# Mutational analysis of a minibinder against a Bifidobacterium prenyltransferase

The starting design is a 65-residue minibinder whose third helix lies along the N-terminal helices of a prenyltransferase from Bifidobacterium pseudolongum.

Target sequence: MRESAARFIEQHARPLELAQYRVFFAEDDPNEVVEALLPFQNADGGFGHALEPDNWNPDSTPITTNDALLRLYDAGALDLNSDTAKRIAQYLLSGAEFDPHAMRWRFAVSGNIDHPHAIWWERHGDGIFGWNPTVSLAAFLVCMHAEGPWETLLAEAFDALEQSGASSGDELTCFMFA

Starting design: MRYFRAFGIDDPDLEEGLDFVDYPDYAAMQRAARQFPDPEERREYLATRIATILLNKLRRERLLS

Folding the sequences together gives this model.
Amino acid sequence: MRESAARFIEQHARPLELAQYRVFFAEDDPNEVVEALLPFQNADGGFGHALEPDNWNPDSTPITTNDALLRLYDAGALDLNSDTAKRIAQYLLSGAEFDPHAMRWRFAVSGNIDHPHAIWWERHGDGIFGWNPTVSLAAFLVCMHAEGPWETLLAEAFDALEQSGASSGDELTCFMFA
Amino acid sequence: MRYFRAFGIDDPDLEEGLDFVDYPDYAAMQRAARQFPDPEERREYLATRIATILLNKLRRERLLS
């Protein structure tokens, strides 16, 4: 299975998934994942351009930016002193797609409708769906020592999970940093 | 199943590598693929999702070995 999977990834997958495969299984340099992510990063430091494969919005979104963070983390390539990490923090601190009344980043942004996308990326109301991706993004900003309410917000997220007594797969995903 | 027909692949070992036990995930992938009416865009989406599934299965198997 490994040889067949490697052939499929080499022949049909994006350079990003190939870089991830090589880092995971061929001791390749984790920086190859950083480089493979660069085409998806916008000037504002956020990520878009179908990095999330079922959302083809070219503009930066919190979900797509979180996807980039998770890929960097999984590959052992998330250097908190890097220009890449600093650019991501700049995007997150810009206020883009953050609702200050809810204290949440939007799960679905209005611009998604103008590009190929799965139906769950269509914004309804304020576009907020619980803690996804807010807790992961807040945890990253805490790691970056960013000024703001991020530690308090992270504590609120953990309290909410504890009180519910159960969590969905989406909620578990958003706690991966914490 | 015929996950790989769009790629011209007839490989039973690769087909077994995709986890049909997770039918809701498979159904979600197929529903999302229909958001891409252009066959080449649909292939691009499917290739990315299949590659992700394969990566995850290989990592899981290594951790269990």
């Amino acid at each position: 299975m490994r040889e067949s999977a490697a052939r499929f990834i080499e022949q049909h997958a994006r350079p990003l998934e190939l870089a991830q495969y090589r880092v995971f299984f061929a001791e390749d340099d984790p920086n190859e994942v950083v480089e493979a992510l660069l085409p998806f990063q916008n000037a504002d430091g956020g990520f878009g351009h179908a990095l999330e494969p079922d959302n083809w919005n070219p503009d930066s979104t919190p979900i797509t930016t979180n996807d980039a963070l998770l890929r960097l983390y999984d590959a052992g390539a998330l250097d908190l002193n890097s220009d890449t990490a600093k650019r991501i923090a700049q995007y997150l601190l810009s206020g883009a797609e953050f609702d200050p009344h809810a204290m949440r980043w939007r799960f679905a942004v209005s611009g998604n409708i103008d590009h190929p996308h799965a139906i769950w990326w269509e914004r309804h109301g304020d576009g907020i769906f619980g803690w996804n991706p807010t807790v992961s993004l807040a945890a990253f900003l805490v790691c970056m020592h960013a000024e703001g309410p991020w530690e308090t917000l992270l504590a609120e997220a953990f309290d909410a999970l504890e009180q519910s007594g159960a969590s969905s797969g989406d909620e578990l995903t958003c706690f991966m940093f914490a | 199943m015929r996950y790989f027909r769009a790629f011209g692949i007839d490989d039973p070992d690769l087909e077994e590598g995709l986890d049909f036990v997770d039918y809701p995930d498979y159904a979600a992938m197929q529903r999302a693929a229909r958001q891409f009416p252009d066959p080449e865009e649909r292939r691009e989406y499917l290739a990315t999702r299949i590659a992700t599934i394969l990566l995850n299965k290989l990592r899981r198997e290594r951790l269990l070995s």

From that helix, binder Leu54, Leu55 and Leu58 cover a largely nonpolar target surface that includes Ala5, Phe8, Ile9, Tyr21 and Phe25, while binder Arg59 pairs with target Asp74. The binder's N-terminal loop also gathers around target Phe8, and binder Phe36 and Tyr45 reach the target loops bearing Pro53, Asp54, Trp56 and Pro116.

All structures and changes in binding described here are predictions, not measurements. Each step mutates the baseline, the best design so far, and is compared with it.

## 1. D11S

D11S ranks lower than the starting design. Binder Asp11, in a loop, hydrogen-bonds to target Ser4, whereas serine only grazes target Gln11 and His12. Binder Glu16 takes over the bond and Asp13 pairs with target Arg7, but binder Phe4 and Phe7 leave target Phe8. That lost aromatic packing may outweigh the polar gains.

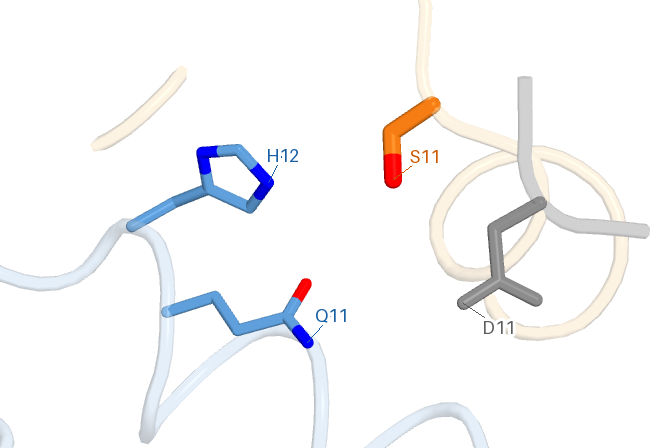
D11S near target Gln11 and His12, with the old binder laid onto the new pose, the old side chain gray, the new one orange and target residues blue. Here and below, any dashes link polar atoms that lie close in one sampled model; the text counts only contacts that most of the models share.

## 2. D13E and T52N

Together, D13E and T52N are predicted to strengthen binding. In helix 1, binder Asp13 hardly reaches target Met1, but the longer glutamate packs against it and hydrogen-bonds to its backbone. In helix 3, Thr52 merely brushes target Glu17, while asparagine bonds to both Glu17 and Arg71. An amide can donate and accept hydrogen bonds, which suits these oppositely charged partners. Either mutation could supply the gain, and both enter the baseline.

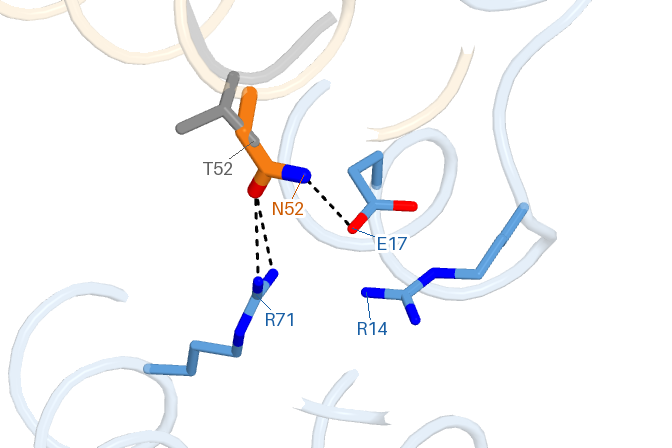
T52N with target Arg14, Glu17 and Arg71.

## 3. L54Y

The predicted effect of L54Y is negative. Tyrosine rests on target Ala5 and Phe8 just as leucine does, and binder Glu13 gains contact with target His12. The contacts do not explain the decline, although a bulky ring with a polar tip may fit this nonpolar site less well.

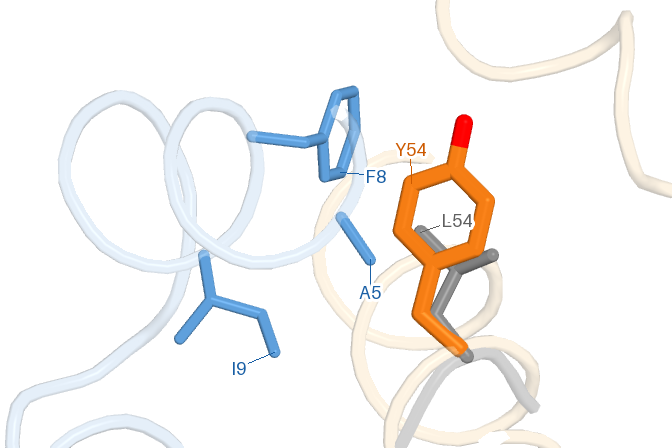
L54Y with target Ala5, Phe8 and Ile9.

## 4. I50V and N52R

The combination of I50V and N52R underperforms in silico. Valine keeps the contact of binder Ile50 with target Phe8. Arginine replaces the hydrogen bonds of Asn52 with salt bridges to target Glu17 and Asp67 and a bond to the backbone of target Leu51, but brings positive charge close to target Arg14 and Arg71. Repulsion is a plausible cost, though the smaller valine may contribute.

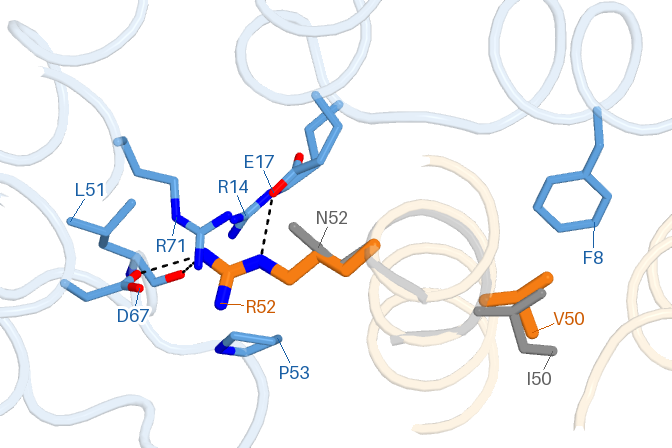
N52R and I50V with target Phe8, Arg14, Glu17, Leu51, Pro53, Asp67 and Arg71.

## 5. L14S and L55H

L14S with L55H is computed to be unfavorable. In the baseline, binder Leu14 in helix 1 lies against target Ser4, Ala5 and Phe8, and Leu55 against target Gln20, Tyr21 and Phe24. Serine makes no lasting contact, histidine retains only Gln20, and the binder adopts a different pose. Both leucines give way to more polar residues, probably at the expense of hydrophobic burial.

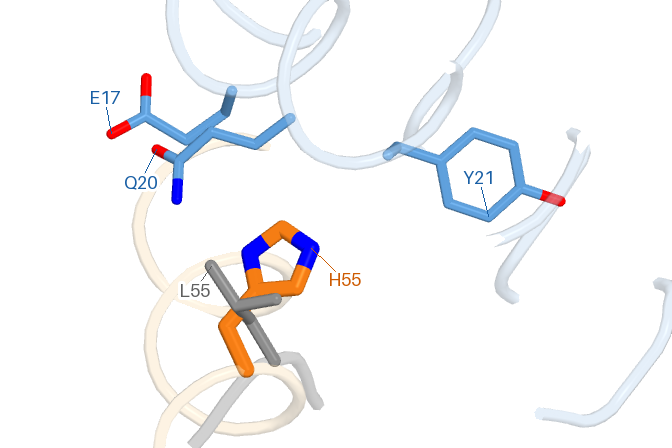
L55H with target Glu17, Gln20 and Tyr21, the old binder laid onto the new pose.

## 6. N52S and L58T

With N52S and L58T, the design ranks far lower. Binder Asn52 bridges target Glu17 and Arg71 in the baseline, and Leu58 nestles among target Met1, Arg2, Ala5, Tyr21 and Phe25. The mutant cannot be placed with confidence, so its contacts are unknown. Shortening both side chains may undermine a polar and a nonpolar anchor at once.

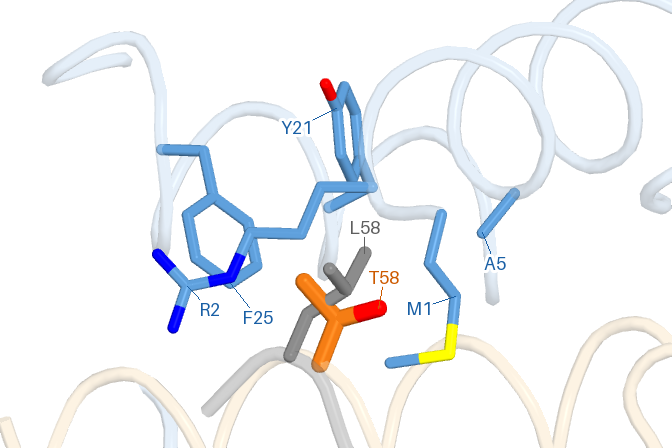
L58T with target Met1, Arg2, Ala5, Tyr21 and Phe25.

## 7. L58D

L58D is predicted to weaken binding. Aspartate holds none of leucine's contacts, as might be expected of a short, charged group facing a largely nonpolar pocket. The pose shifts: binder Arg43, Glu44 and Tyr45 find new interactions, but binder Ala32, Gln35 and Phe36 lose their packing on target Trp120, His117 and Pro116, respectively. This single mutation thus disturbs even the distant end of the interface.

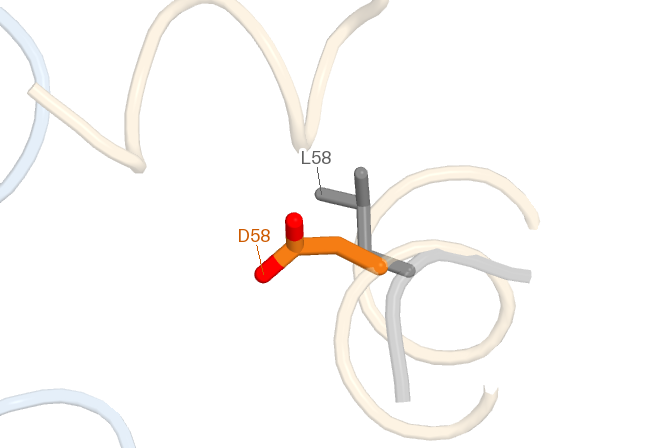
L58D, with the old binder laid onto the new pose and no target residue close enough to draw.

## 8. L14S and E41W

Pairing L14S with E41W has a negative predicted effect. Binder Glu41, in helix 3, touches target Trp56, and tryptophan extends that contact to target Pro116. Ser14 again gives up leucine's hold on target Ser4, Ala5 and Phe8. Its recurrence from step 5 makes it the likelier cause, although it is never tested alone.

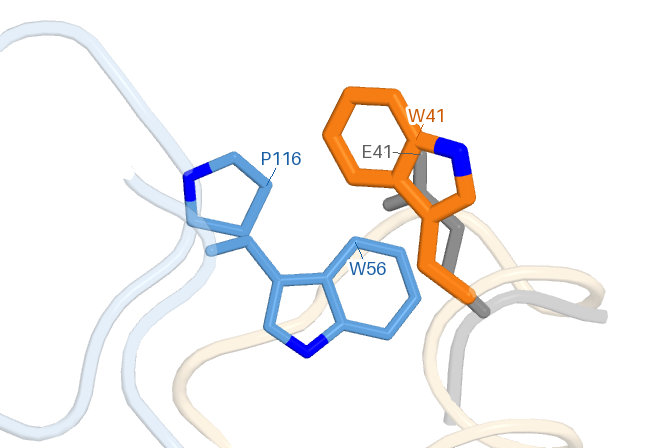
E41W with target Trp56 and Pro116.

## 9. Y45G and L58I

The design carrying Y45G and L58I ranks lower. Isoleucine reaches the same target residues as Leu58. Glycine, however, removes the ring that binder Tyr45 lays against target Pro53 and Asp54, and binder Ala32 loses target Trp120. The missing ring, with glycine's tendency to loosen helices, seems the more probable explanation, but a poorer fit of isoleucine cannot be excluded.

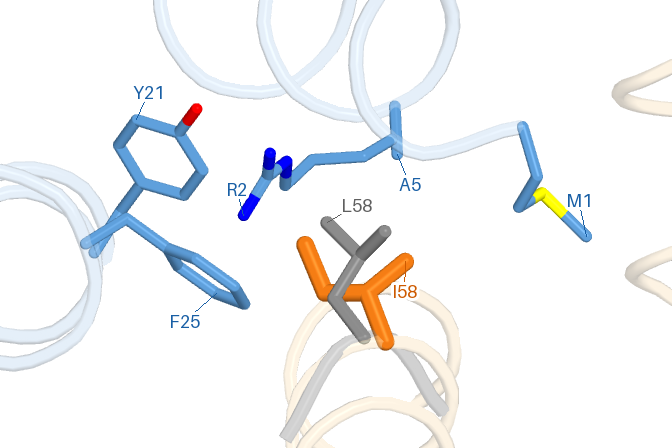
L58I with target Met1, Arg2, Ala5, Tyr21 and Phe25.

## 10. A32S and A47P

A32S and A47P leave predicted binding about the same, and the baseline stands. In helix 2, serine loses the contact of Ala32 with target Trp120. In helix 3, proline only skims target Phe8 and His12, whereas Ala47 packs against His12. New packing by binder Leu14 and Leu18 on the target's first helix may compensate.

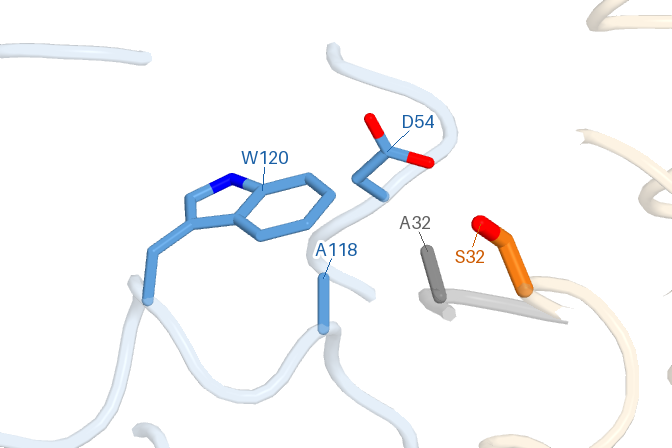
A32S with target Asp54, Ala118 and Trp120.

## 11. E44A and A47V

E44A with A47V is computed to be roughly neutral and is not retained. Binder Glu44 scarcely touches target Trp56, so alanine has little to lose. Valine at 47 adds target Phe8 to the existing His12 contact, and binder Phe20 meets target Ala5, yet this extra packing brings no evident net benefit.

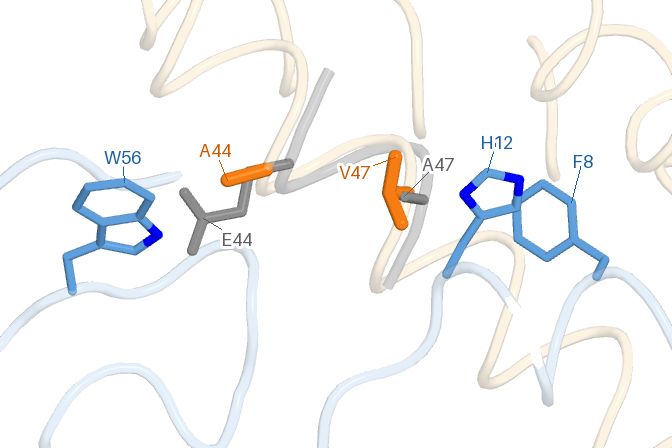
A47V and E44A with target Phe8, His12 and Trp56.

## 12. I9L and E41S

After I9L and E41S, the ranking is essentially unchanged, as is the baseline. Leucine in the binder's N-terminal loop loses the contact of Ile9 with target Phe8, while serine still touches target Trp56 as Glu41 does. Neither that loop contact nor the charge at 41 appears essential.

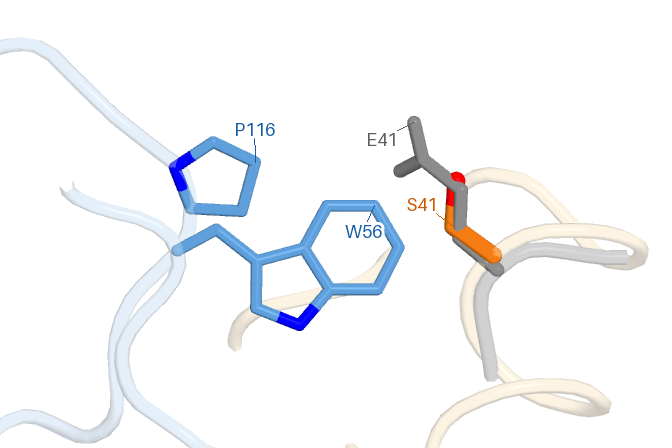
E41S with target Trp56 and Pro116.

## 13. F4M and F36Y

F4M and F36Y perform on a par with the baseline in silico and are set aside. Methionine lacks the packing of binder Phe4 on target Phe8. Tyrosine in the loop at 36 keeps target Trp56 and Pro116, exchanging contact with target Asp54 for a hydrogen bond to the Pro53 backbone. The changes may cancel, or each may matter little.

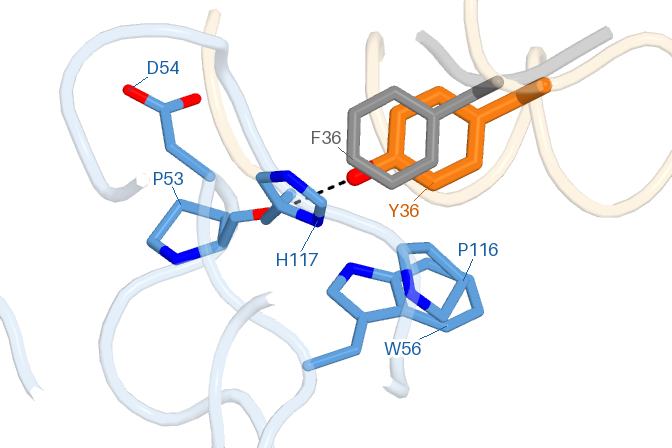
F36Y with target Pro53, Asp54, Trp56, Pro116 and His117.

## 14. A32V and T48A

The double mutant A32V and T48A outperforms the baseline in silico and replaces it. Where binder Ala32 touches target Trp120, the larger valine meets target His117 and Ala118. Alanine preserves the packing of Thr48 on target Arg14 and Pro53. Binder Gln35 now hydrogen-bonds to the target's His117 backbone, and binder Tyr45 to target Asp54. Better seating against these loops, or alanine's helix preference, could be responsible, and the two mutations cannot be separated.

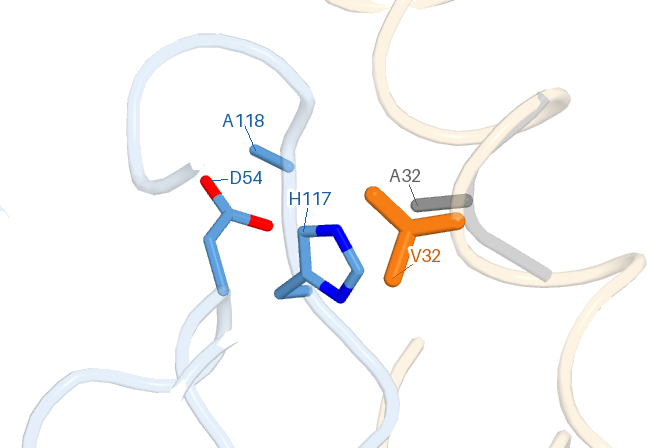
A32V with target Asp54, His117 and Ala118, the old binder laid onto the new pose.

## 15. A51G

A51G is computed to be favorable and joins the baseline. Binder Ala51 presses on target Ala13 and Glu17, whereas glycine only lightly touches these and target Phe8 and Ile9. Meanwhile, binder Phe4 and Phe7 gain packing on target Phe8, and Phe7 on His12 as well. Removing the methyl group may let helix 3 settle more comfortably, offsetting glycine's usual cost to a helix.

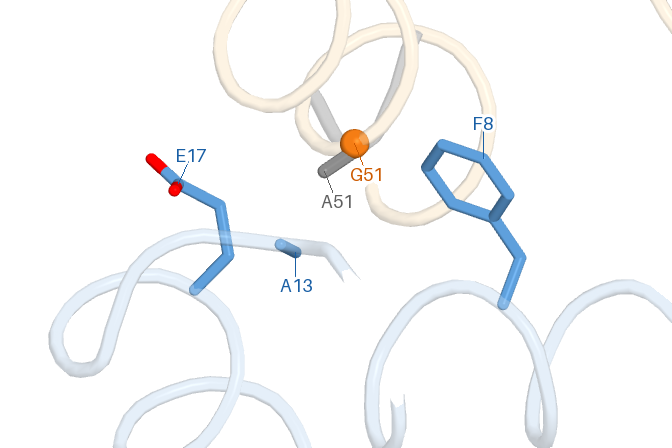
A51G with target Phe8, Ala13 and Glu17.

## 16. F20L and Y23D

F20L with Y23D is predicted to weaken binding. Neither residue at binder position 20 has steady target contact. Tyr23, in the same loop, hydrogen-bonds to target Asp54 and packs against it and Trp120, and aspartate does neither. Binder Pro24 also leaves Trp120, and the salt bridge from binder Arg49 to target Glu52 disappears. Replacing the ring with an acid near an acidic target loop is the likelier cause.

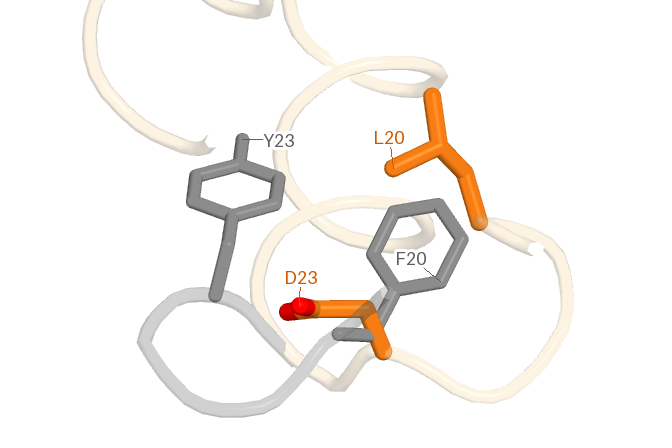
Y23D and F20L, with the old binder laid onto the new pose and no target residue close enough to draw.

## 17. M29I

M29I ranks lower than the baseline. Neither side chain at this helix 2 position maintains contact with the target, so the effect is presumably indirect, perhaps through the binder's internal packing. As in step 1, binder Phe4 and Phe7 come away from target Phe8, while binder Glu13 and Leu14 now engage target His12.

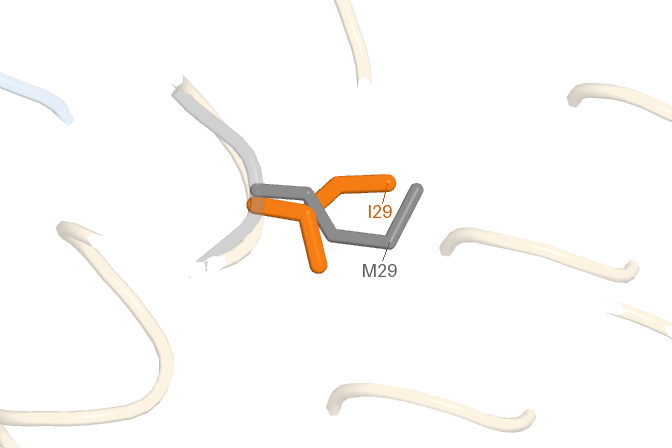
M29I, with no target residue close enough to draw.

## The final design and what the target favors

The best design, from step 15, carries D13E, A32V, T48A, A51G and T52N. It ranks far higher than the start, and its interface is predicted with confidence.

Final design: MRYFRAFGIDDPELEEGLDFVDYPDYAAMQRVARQFPDPEERREYLAARIGNILLNKLRRERLLS

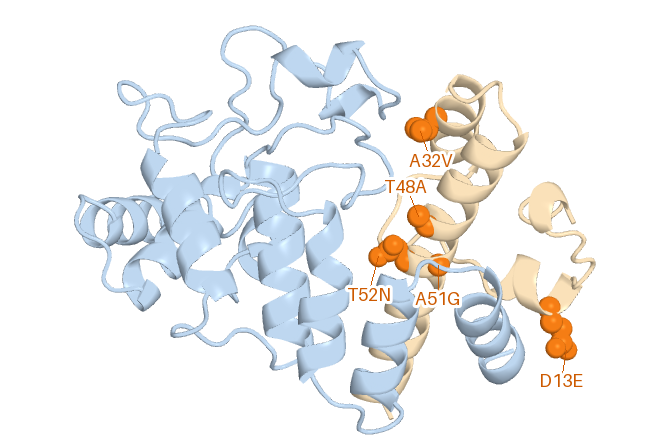
The final complex, with the target pale blue, the binder pale orange and side chains that differ from the start as orange spheres.

On the target's N-terminal helices, the predictions favor aliphatic packing from binder Leu14, Leu54, Leu55 and Leu58, with binder Phe4 and Phe7 around target Phe8. Single mutations support leucine over tyrosine at 54, leucine over aspartate at 58, and glycine over alanine at 51. Where target Glu17 meets Arg71, the neutral amide of binder Asn52 is favored, though only in paired mutations. Binder Arg59 and Arg49 supply salt bridges to target Asp74 and to Glu52 and Asp54, but are never varied.

Against the target loops, the favored arrangement has tyrosines at binder positions 23 and 45, both bonding to target Asp54, an aromatic ring at 36, and the small nonpolar pair Val32 and Ala48. Binder positions 9, 41, 44 and 47 appear more tolerant.

The predictions argue against polar replacements for the interface leucines, positive charge beside target Arg14 and Arg71, and removal of either tyrosine ring. They also favor keeping binder Asp11 and Met29, whose replacement is accompanied by lost aromatic packing on target Phe8.